The binder, a nanobody (VHH), covered a largely helical surface of LYR motif-containing protein 2 from Pezizomycotina, where hydrophobic and aromatic side chains lay beside several glutamates.

Target sequence: MAFKHFLQRSRVISLYREIIRGTRRIADPNTRAESRRYARDEFERHRDVTDLGHIRYLISTGKTEWQGMERYVDGM

Starting binder: QVQLQESGGGLVQAGGSLRLSCAASGTISSFKQLGWYRQAPGKEREFVATILGRFLTKYADSVKGRFTISRDNAKNTVYLQMNSLKPEDTAVYYCAVGRRYGGGSPDSYDYWGQGTQVTVSS

Both structures and outcomes were computed rather than measured, with each mutation's effect inferred from the predicted interface. Numbering is sequential along each chain, with no antibody scheme. Mutations always refer to the binder, and each trial was built on and compared with the baseline, the best design so far.

At the start, CDR2 supplied most of the interface. Its F55 sat among target I19, A39, E42, F43, G62, W66 and M69, and its R54 formed a salt bridge with target E65. From CDR3, Y101 lay against target G68, M69 and Y72.

## Trial 1

The model said that F55L, L56W and K58D together greatly weakened the interface. No reliable pose emerged. F55 had filled a largely hydrophobic pocket, L56 had touched target W66, M69 and M76, and K58 had rested on target M76. Underfilling the pocket, crowding its edge or reversing a charge could each have contributed.

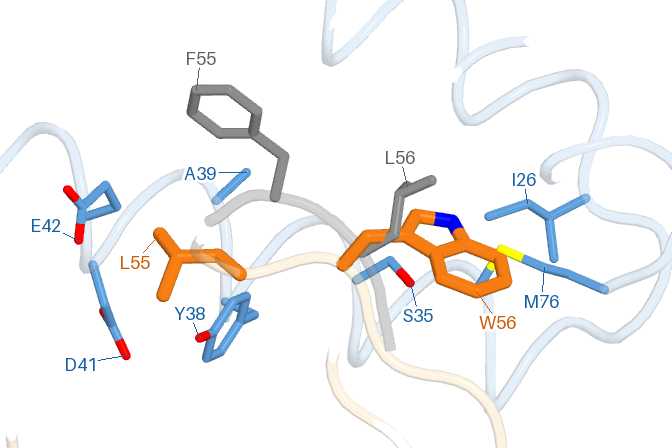
L56W and F55L on the earlier design's pose near target S35, Y38, A39 and M76, with old side chains gray, new ones orange and target residues blue. Here and below, any dashes link polar atoms that lie close in one sampled model; the text goes by what most predictions agree on, which may be fewer bonds.

## Trial 2

R54K with K58A was expected to weaken binding severely. R54 had hydrogen-bonded to target T61 besides pairing with E65, and the variant could not be placed with confidence. Lysine keeps the charge but lacks arginine's branched hydrogen-bonding group, while alanine would hardly reach target M76. Either loss might have mattered.

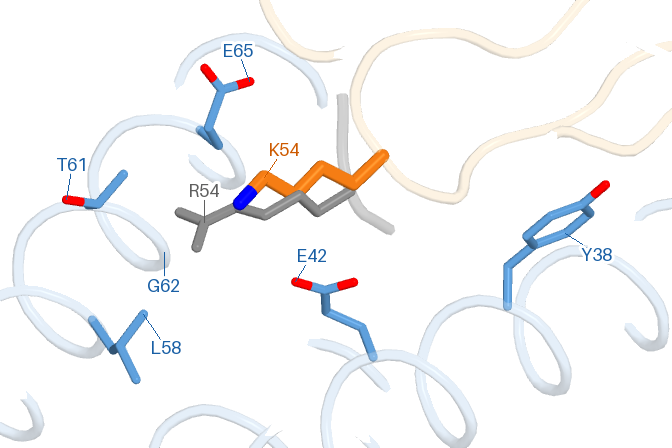
R54K with target E42, T61 and E65.

## Trial 3

Bearing R54F, the binder was predicted to bind far less strongly. Its pose was again uncertain. Phenylalanine's side chain cannot reproduce the bonds to target T61 and E65, and in this baseline it apparently offered too little in exchange.

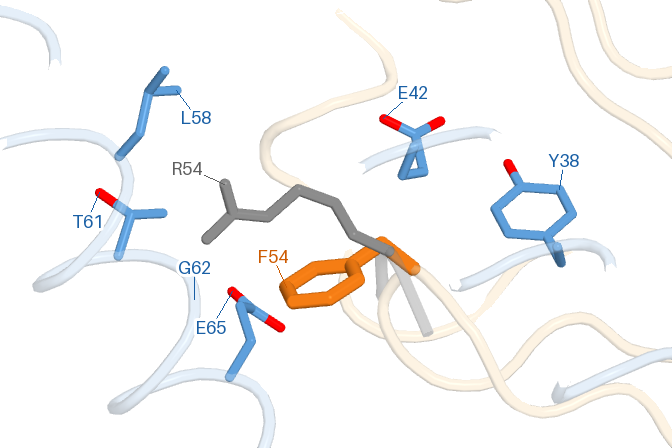
R54F with target E42, T61 and E65.

## Trial 4

The model said that S105R left the interface about as strong. Neither serine nor arginine made a steady target contact from this CDR3 position. A hydrogen bond from framework R71 to target Y38 disappeared at no evident cost, and the starting design remained the baseline.

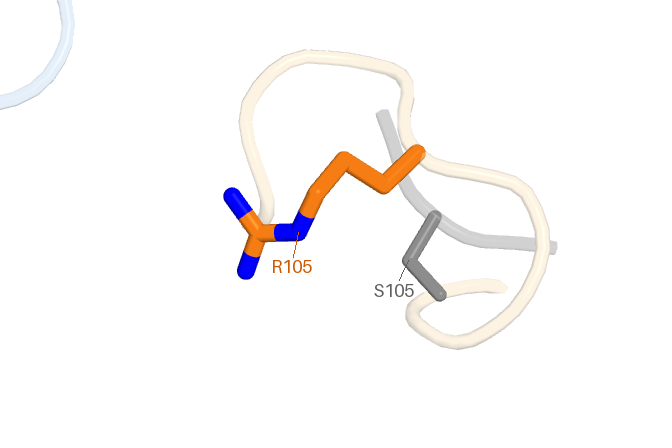
S105R, with no target residue close enough to be drawn.

## Trial 5

K32T, G53K and G102K together were expected to weaken binding sharply. K32 in CDR1 had no steady contact, G53 only grazed target Y38, E65 and M69, and G102 grazed target Y72. With no dependable pose, the cause was unclear, though replacing glycines with lysines may have crowded or strained the loops.

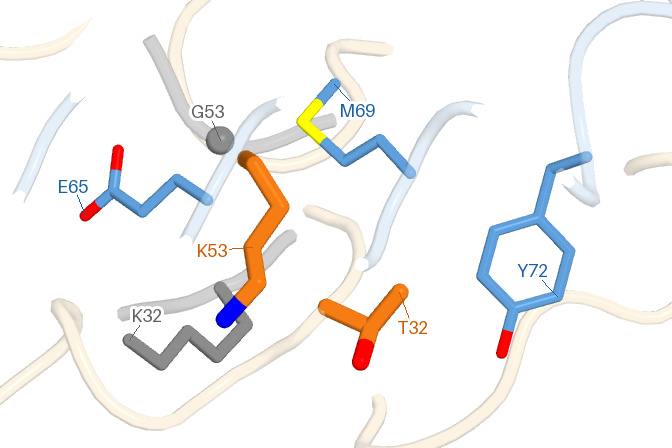
G53K and K32T with target E65, M69 and Y72.

## Trial 6

Bearing T57Q, Y101D and G103P, the binder was predicted to bind more strongly. Q57 retained threonine's backbone hydrogen bond to target S35 and its packing on Y38, and added a hydrogen bond to target R37. D101 stayed against target G68, M69 and Y72 but lost tyrosine's bond to E65. P103 packed on target Y72, which glycine had only brushed, and may have stiffened CDR3.

No single mutation could be credited, and all three entered the new baseline.

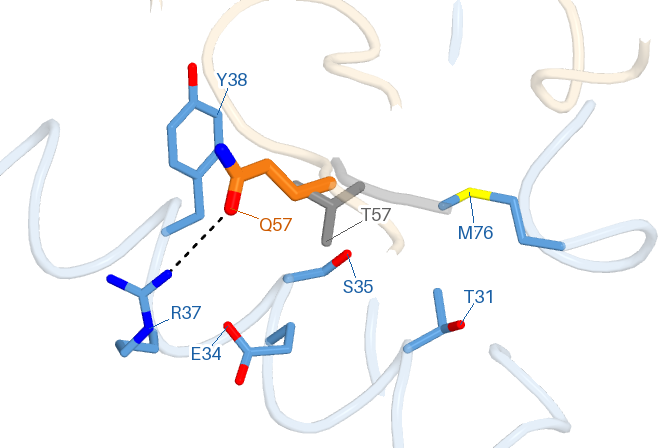
T57Q with target S35, R37 and Y38.

## Trial 7

The model said that Q57I strengthened the interface. Isoleucine gave up the hydrogen bond to target R37, kept the contacts with S35 and Y38, and added packing on E34. Its branched, nonpolar side chain probably suited the tyrosine ring and the glutamate's carbon stem better, and may have favored an extended backbone. I57 was carried forward.

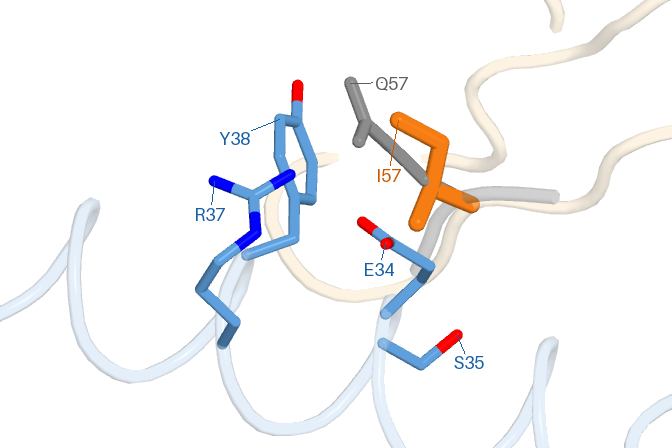
Q57I with target E34, S35, R37 and Y38.

## Trial 8

F55Y, L56G and Y59R together were expected to weaken binding. Y55 stayed in the pocket and gained a hydrogen bond to the backbone of target G62, while R59 replaced packing on target E34 with a salt bridge. G56, however, lost leucine's packing on target W66, M69 and M76. The new polar bonds may not have repaid that lost hydrophobic cover.

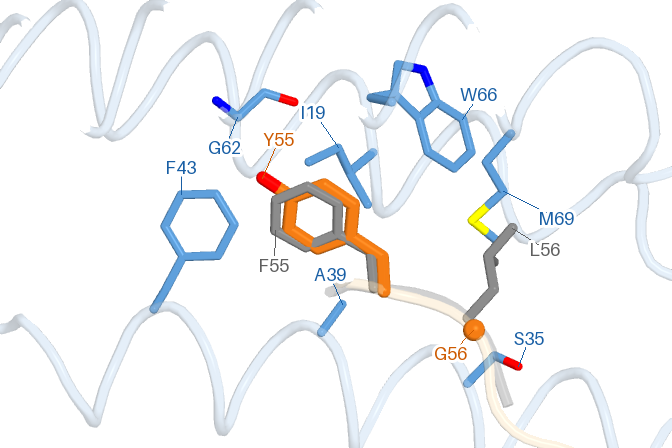
F55Y and L56G with target I19, F43, G62, W66 and M69.

## Trial 9

Bearing I51R, I57K and D101Y, the binder was predicted to bind much less strongly. No trustworthy pose was found. Both isoleucines had packed on target Y38, so placing long, charged side chains there plausibly disrupted a nonpolar patch. The effect of restoring tyrosine beside target M69 and Y72 could not be separated out.

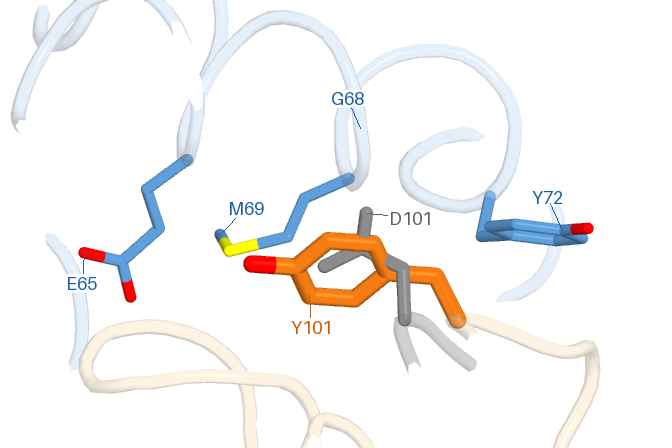
D101Y with target E65, G68, M69 and Y72.

## Trial 10

The model said that I51R, L56F and G102M together badly weakened the interface. The binder's placement was uncertain. Each mutation added bulk: I51R beside target Y38, L56F beside W66 and M76, and G102M near M69 and Y72. Sharing I51R with the previous trial made that mutation a suspect, without isolating it.

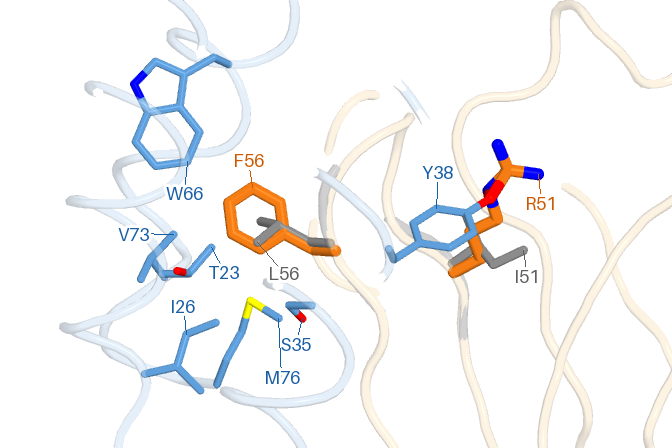
L56F and I51R with target Y38, W66, V73 and M76.

## Trial 11

G53R was expected to weaken binding. Arginine packed on target E65 and M69, which glycine had hardly touched, but formed no salt bridge, and F55 lost contact with target W66. A long side chain here seemed to disturb the seating of its neighbor in the pocket.

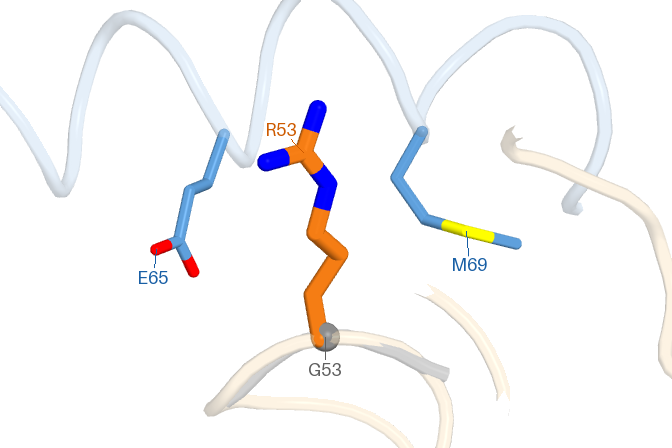
G53R with target E65 and M69.

## Trial 12

Bearing I57P and D101Y, the binder was predicted to bind far less strongly. P57 still packed against target E34 and Y38, but the backbone hydrogen bond to S35 vanished, consistent with proline's lack of an amide hydrogen. Y101 regained its bond to target E65, while R54 lost its bonds to T61. The broken backbone bond was a plausible cause, though the mutations were not separated.

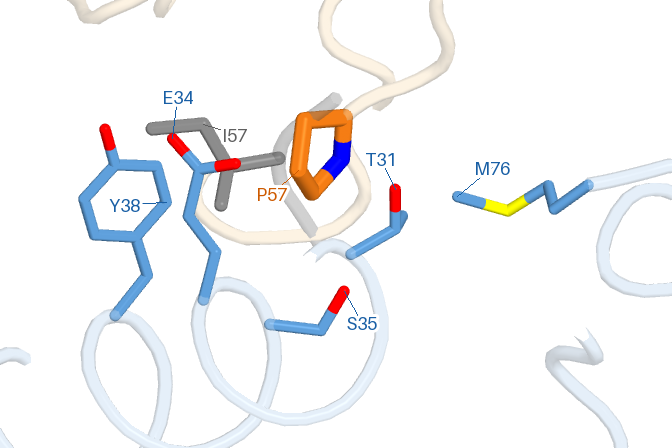
I57P with target E34, S35 and Y38.

## Trial 13

The model said that R54W with S105R strengthened the interface. W54 gave up arginine's salt bridge with target E65 and hydrogen bonds to T61, but kept a backbone bond to E65 and lay across T61, G62 and E65. A broad ring can sit close to a helix where glycine leaves room. R105 hydrogen-bonded to the backbone of target G75, and K58 to that of M76, although D101 now sat near the like-charged target E65.

S105R alone had been neutral and R54F harmful, but both in an earlier baseline, so credit remained unresolved. The pair was carried forward.

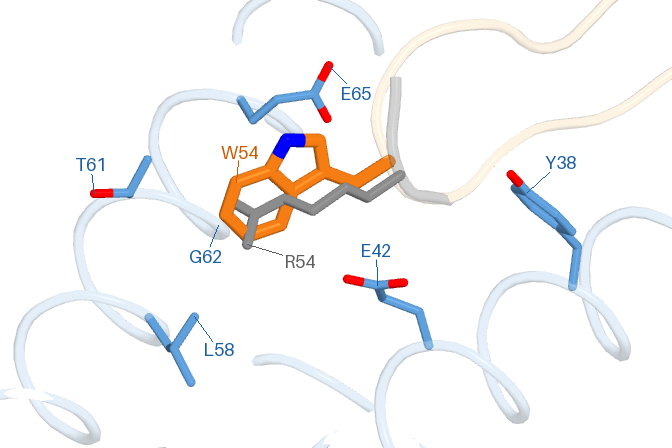
R54W with target T61, G62 and E65.

## Trial 14

L52V with D101K was expected to weaken binding greatly. The shorter V52 left target M69 and M76 for Y72. K101 lost aspartate's packing on target G68, M69 and Y72, only skimming R71 and Y72, and W54 slipped off T61 and G62. Removing the like-charge pairing with target E65 apparently could not offset this rearrangement.

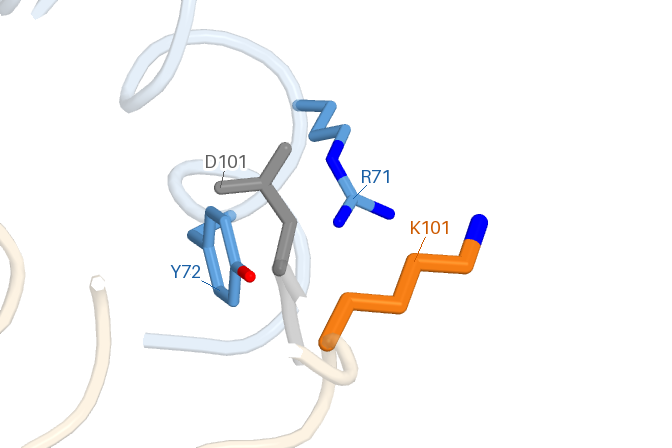
D101K with target R71 and Y72, the old binder laid onto the new pose.

## Trial 15

Bearing K32V, W54Y and D101S, the binder was predicted to bind about as strongly. V32 gained packing on target M69. Y54 kept the contacts with target G62 and E65 but lost T61, and S101 stayed on M69 and Y72 without the charge repulsion. P103 and R105 both lost target G75. Gains and losses may have canceled, and the baseline was kept.

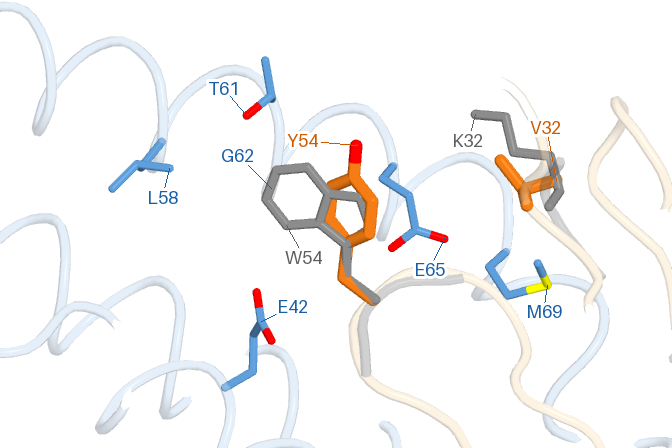
W54Y and K32V with target T61, G62, E65 and M69.

## Trial 16

The model said that I51L greatly weakened the interface. Leucine still packed on target Y38, so the local contact did not explain the drop. Elsewhere, W54 lost target G62, F55 lost E42 and K58 lost packing on M76, suggesting that isoleucine's shape helped position the whole of CDR2.

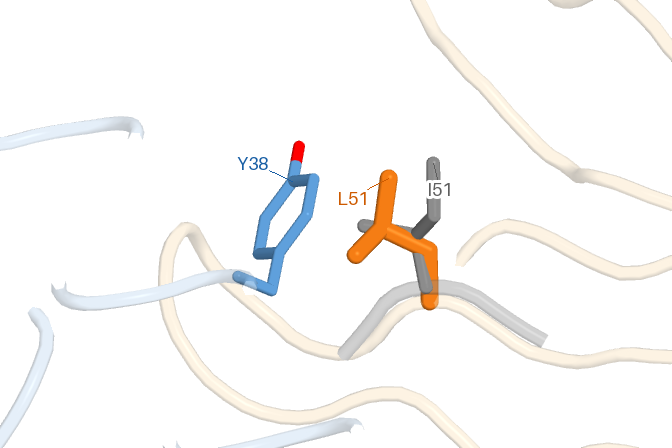
I51L with target Y38.

## Trial 17

F55L with G102S was expected to weaken binding drastically. As in trial 1, leucine replaced the ring lodged among target I19, F43 and W66, and no reliable pose resulted. Poor filling of the pocket was a likely reason, although serine might also have constrained CDR3 near target M69 and Y72.

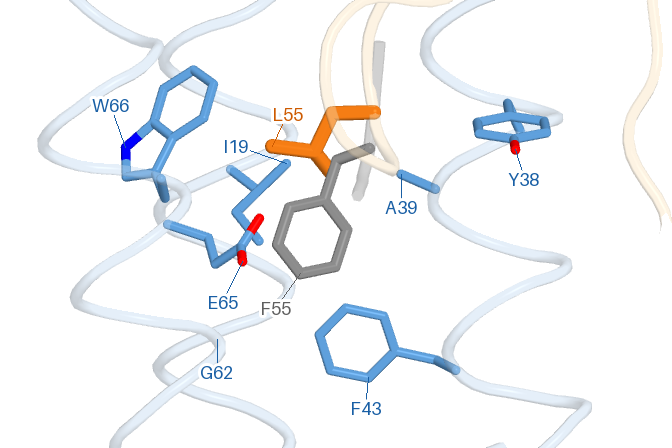
F55L with target I19, A39, F43 and W66.

## Trial 18

Bearing I57D, the binder was predicted to bind far less strongly. The model could not settle on a pose. Aspartate would replace the nonpolar packing on target Y38 and bring a negative charge next to E34, both probably unfavorable.

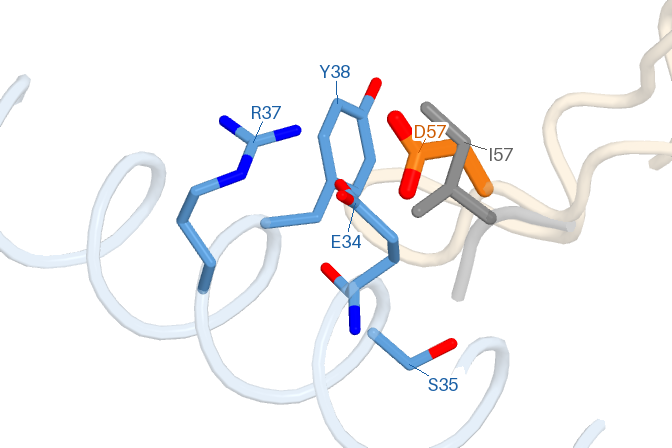
I57D on the earlier design's pose, with target E34, S35, R37 and Y38.

## Final design

The best design came from trial 13 and differed from the start by R54W, T57I, Y101D, G103P and S105R. Its modelled interface was confident, and its predicted binding was far stronger than the starting binder's.

Final sequence: QVQLQESGGGLVQAGGSLRLSCAASGTISSFKQLGWYRQAPGKEREFVATILGWFLIKYADSVKGRFTISRDNAKNTVYLQMNSLKPEDTAVYYCAVGRRDGPGRPDSYDYWGQGTQVTVSS

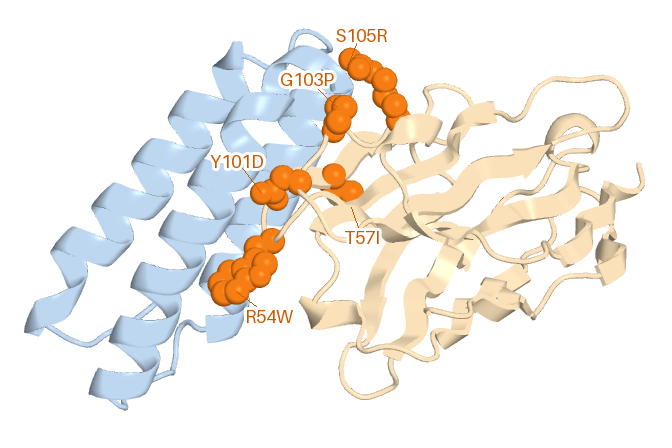
The whole final complex, with the target pale blue, the binder pale orange and side chains that differ from the start as orange spheres.

## What the predictions favored

The predictions favored a closely fitted, largely hydrophobic CDR2. Binder F55 filled the pocket lined by target I19, A39, F43 and W66, with L52 and L56 covering the neighboring M69, W66 and M76. Target Y38 was best served by isoleucines at binder positions 51 and 57, the latter keeping a backbone hydrogen bond to target S35. Position 54 accommodated tryptophan or tyrosine over target G62 and E65 in the later designs, so the original salt bridge was dispensable there, although phenylalanine alone fared poorly at the start.

In CDR3, the favored designs placed a small polar residue at 101 against target M69 and Y72, proline at 103 on Y72, and arginine at 105 reaching G75. These gains came only in combinations.

The clearest things to avoid were leucine at binder position 51, arginine at 53 and aspartate at 57, each predicted to be harmful alone. With less certainty, the predictions also argued against proline or lysine at 57, shrinking 52 or 55, resizing 56 and replacing G102. New polar bonds were no guarantee of improvement when the packing around them suffered.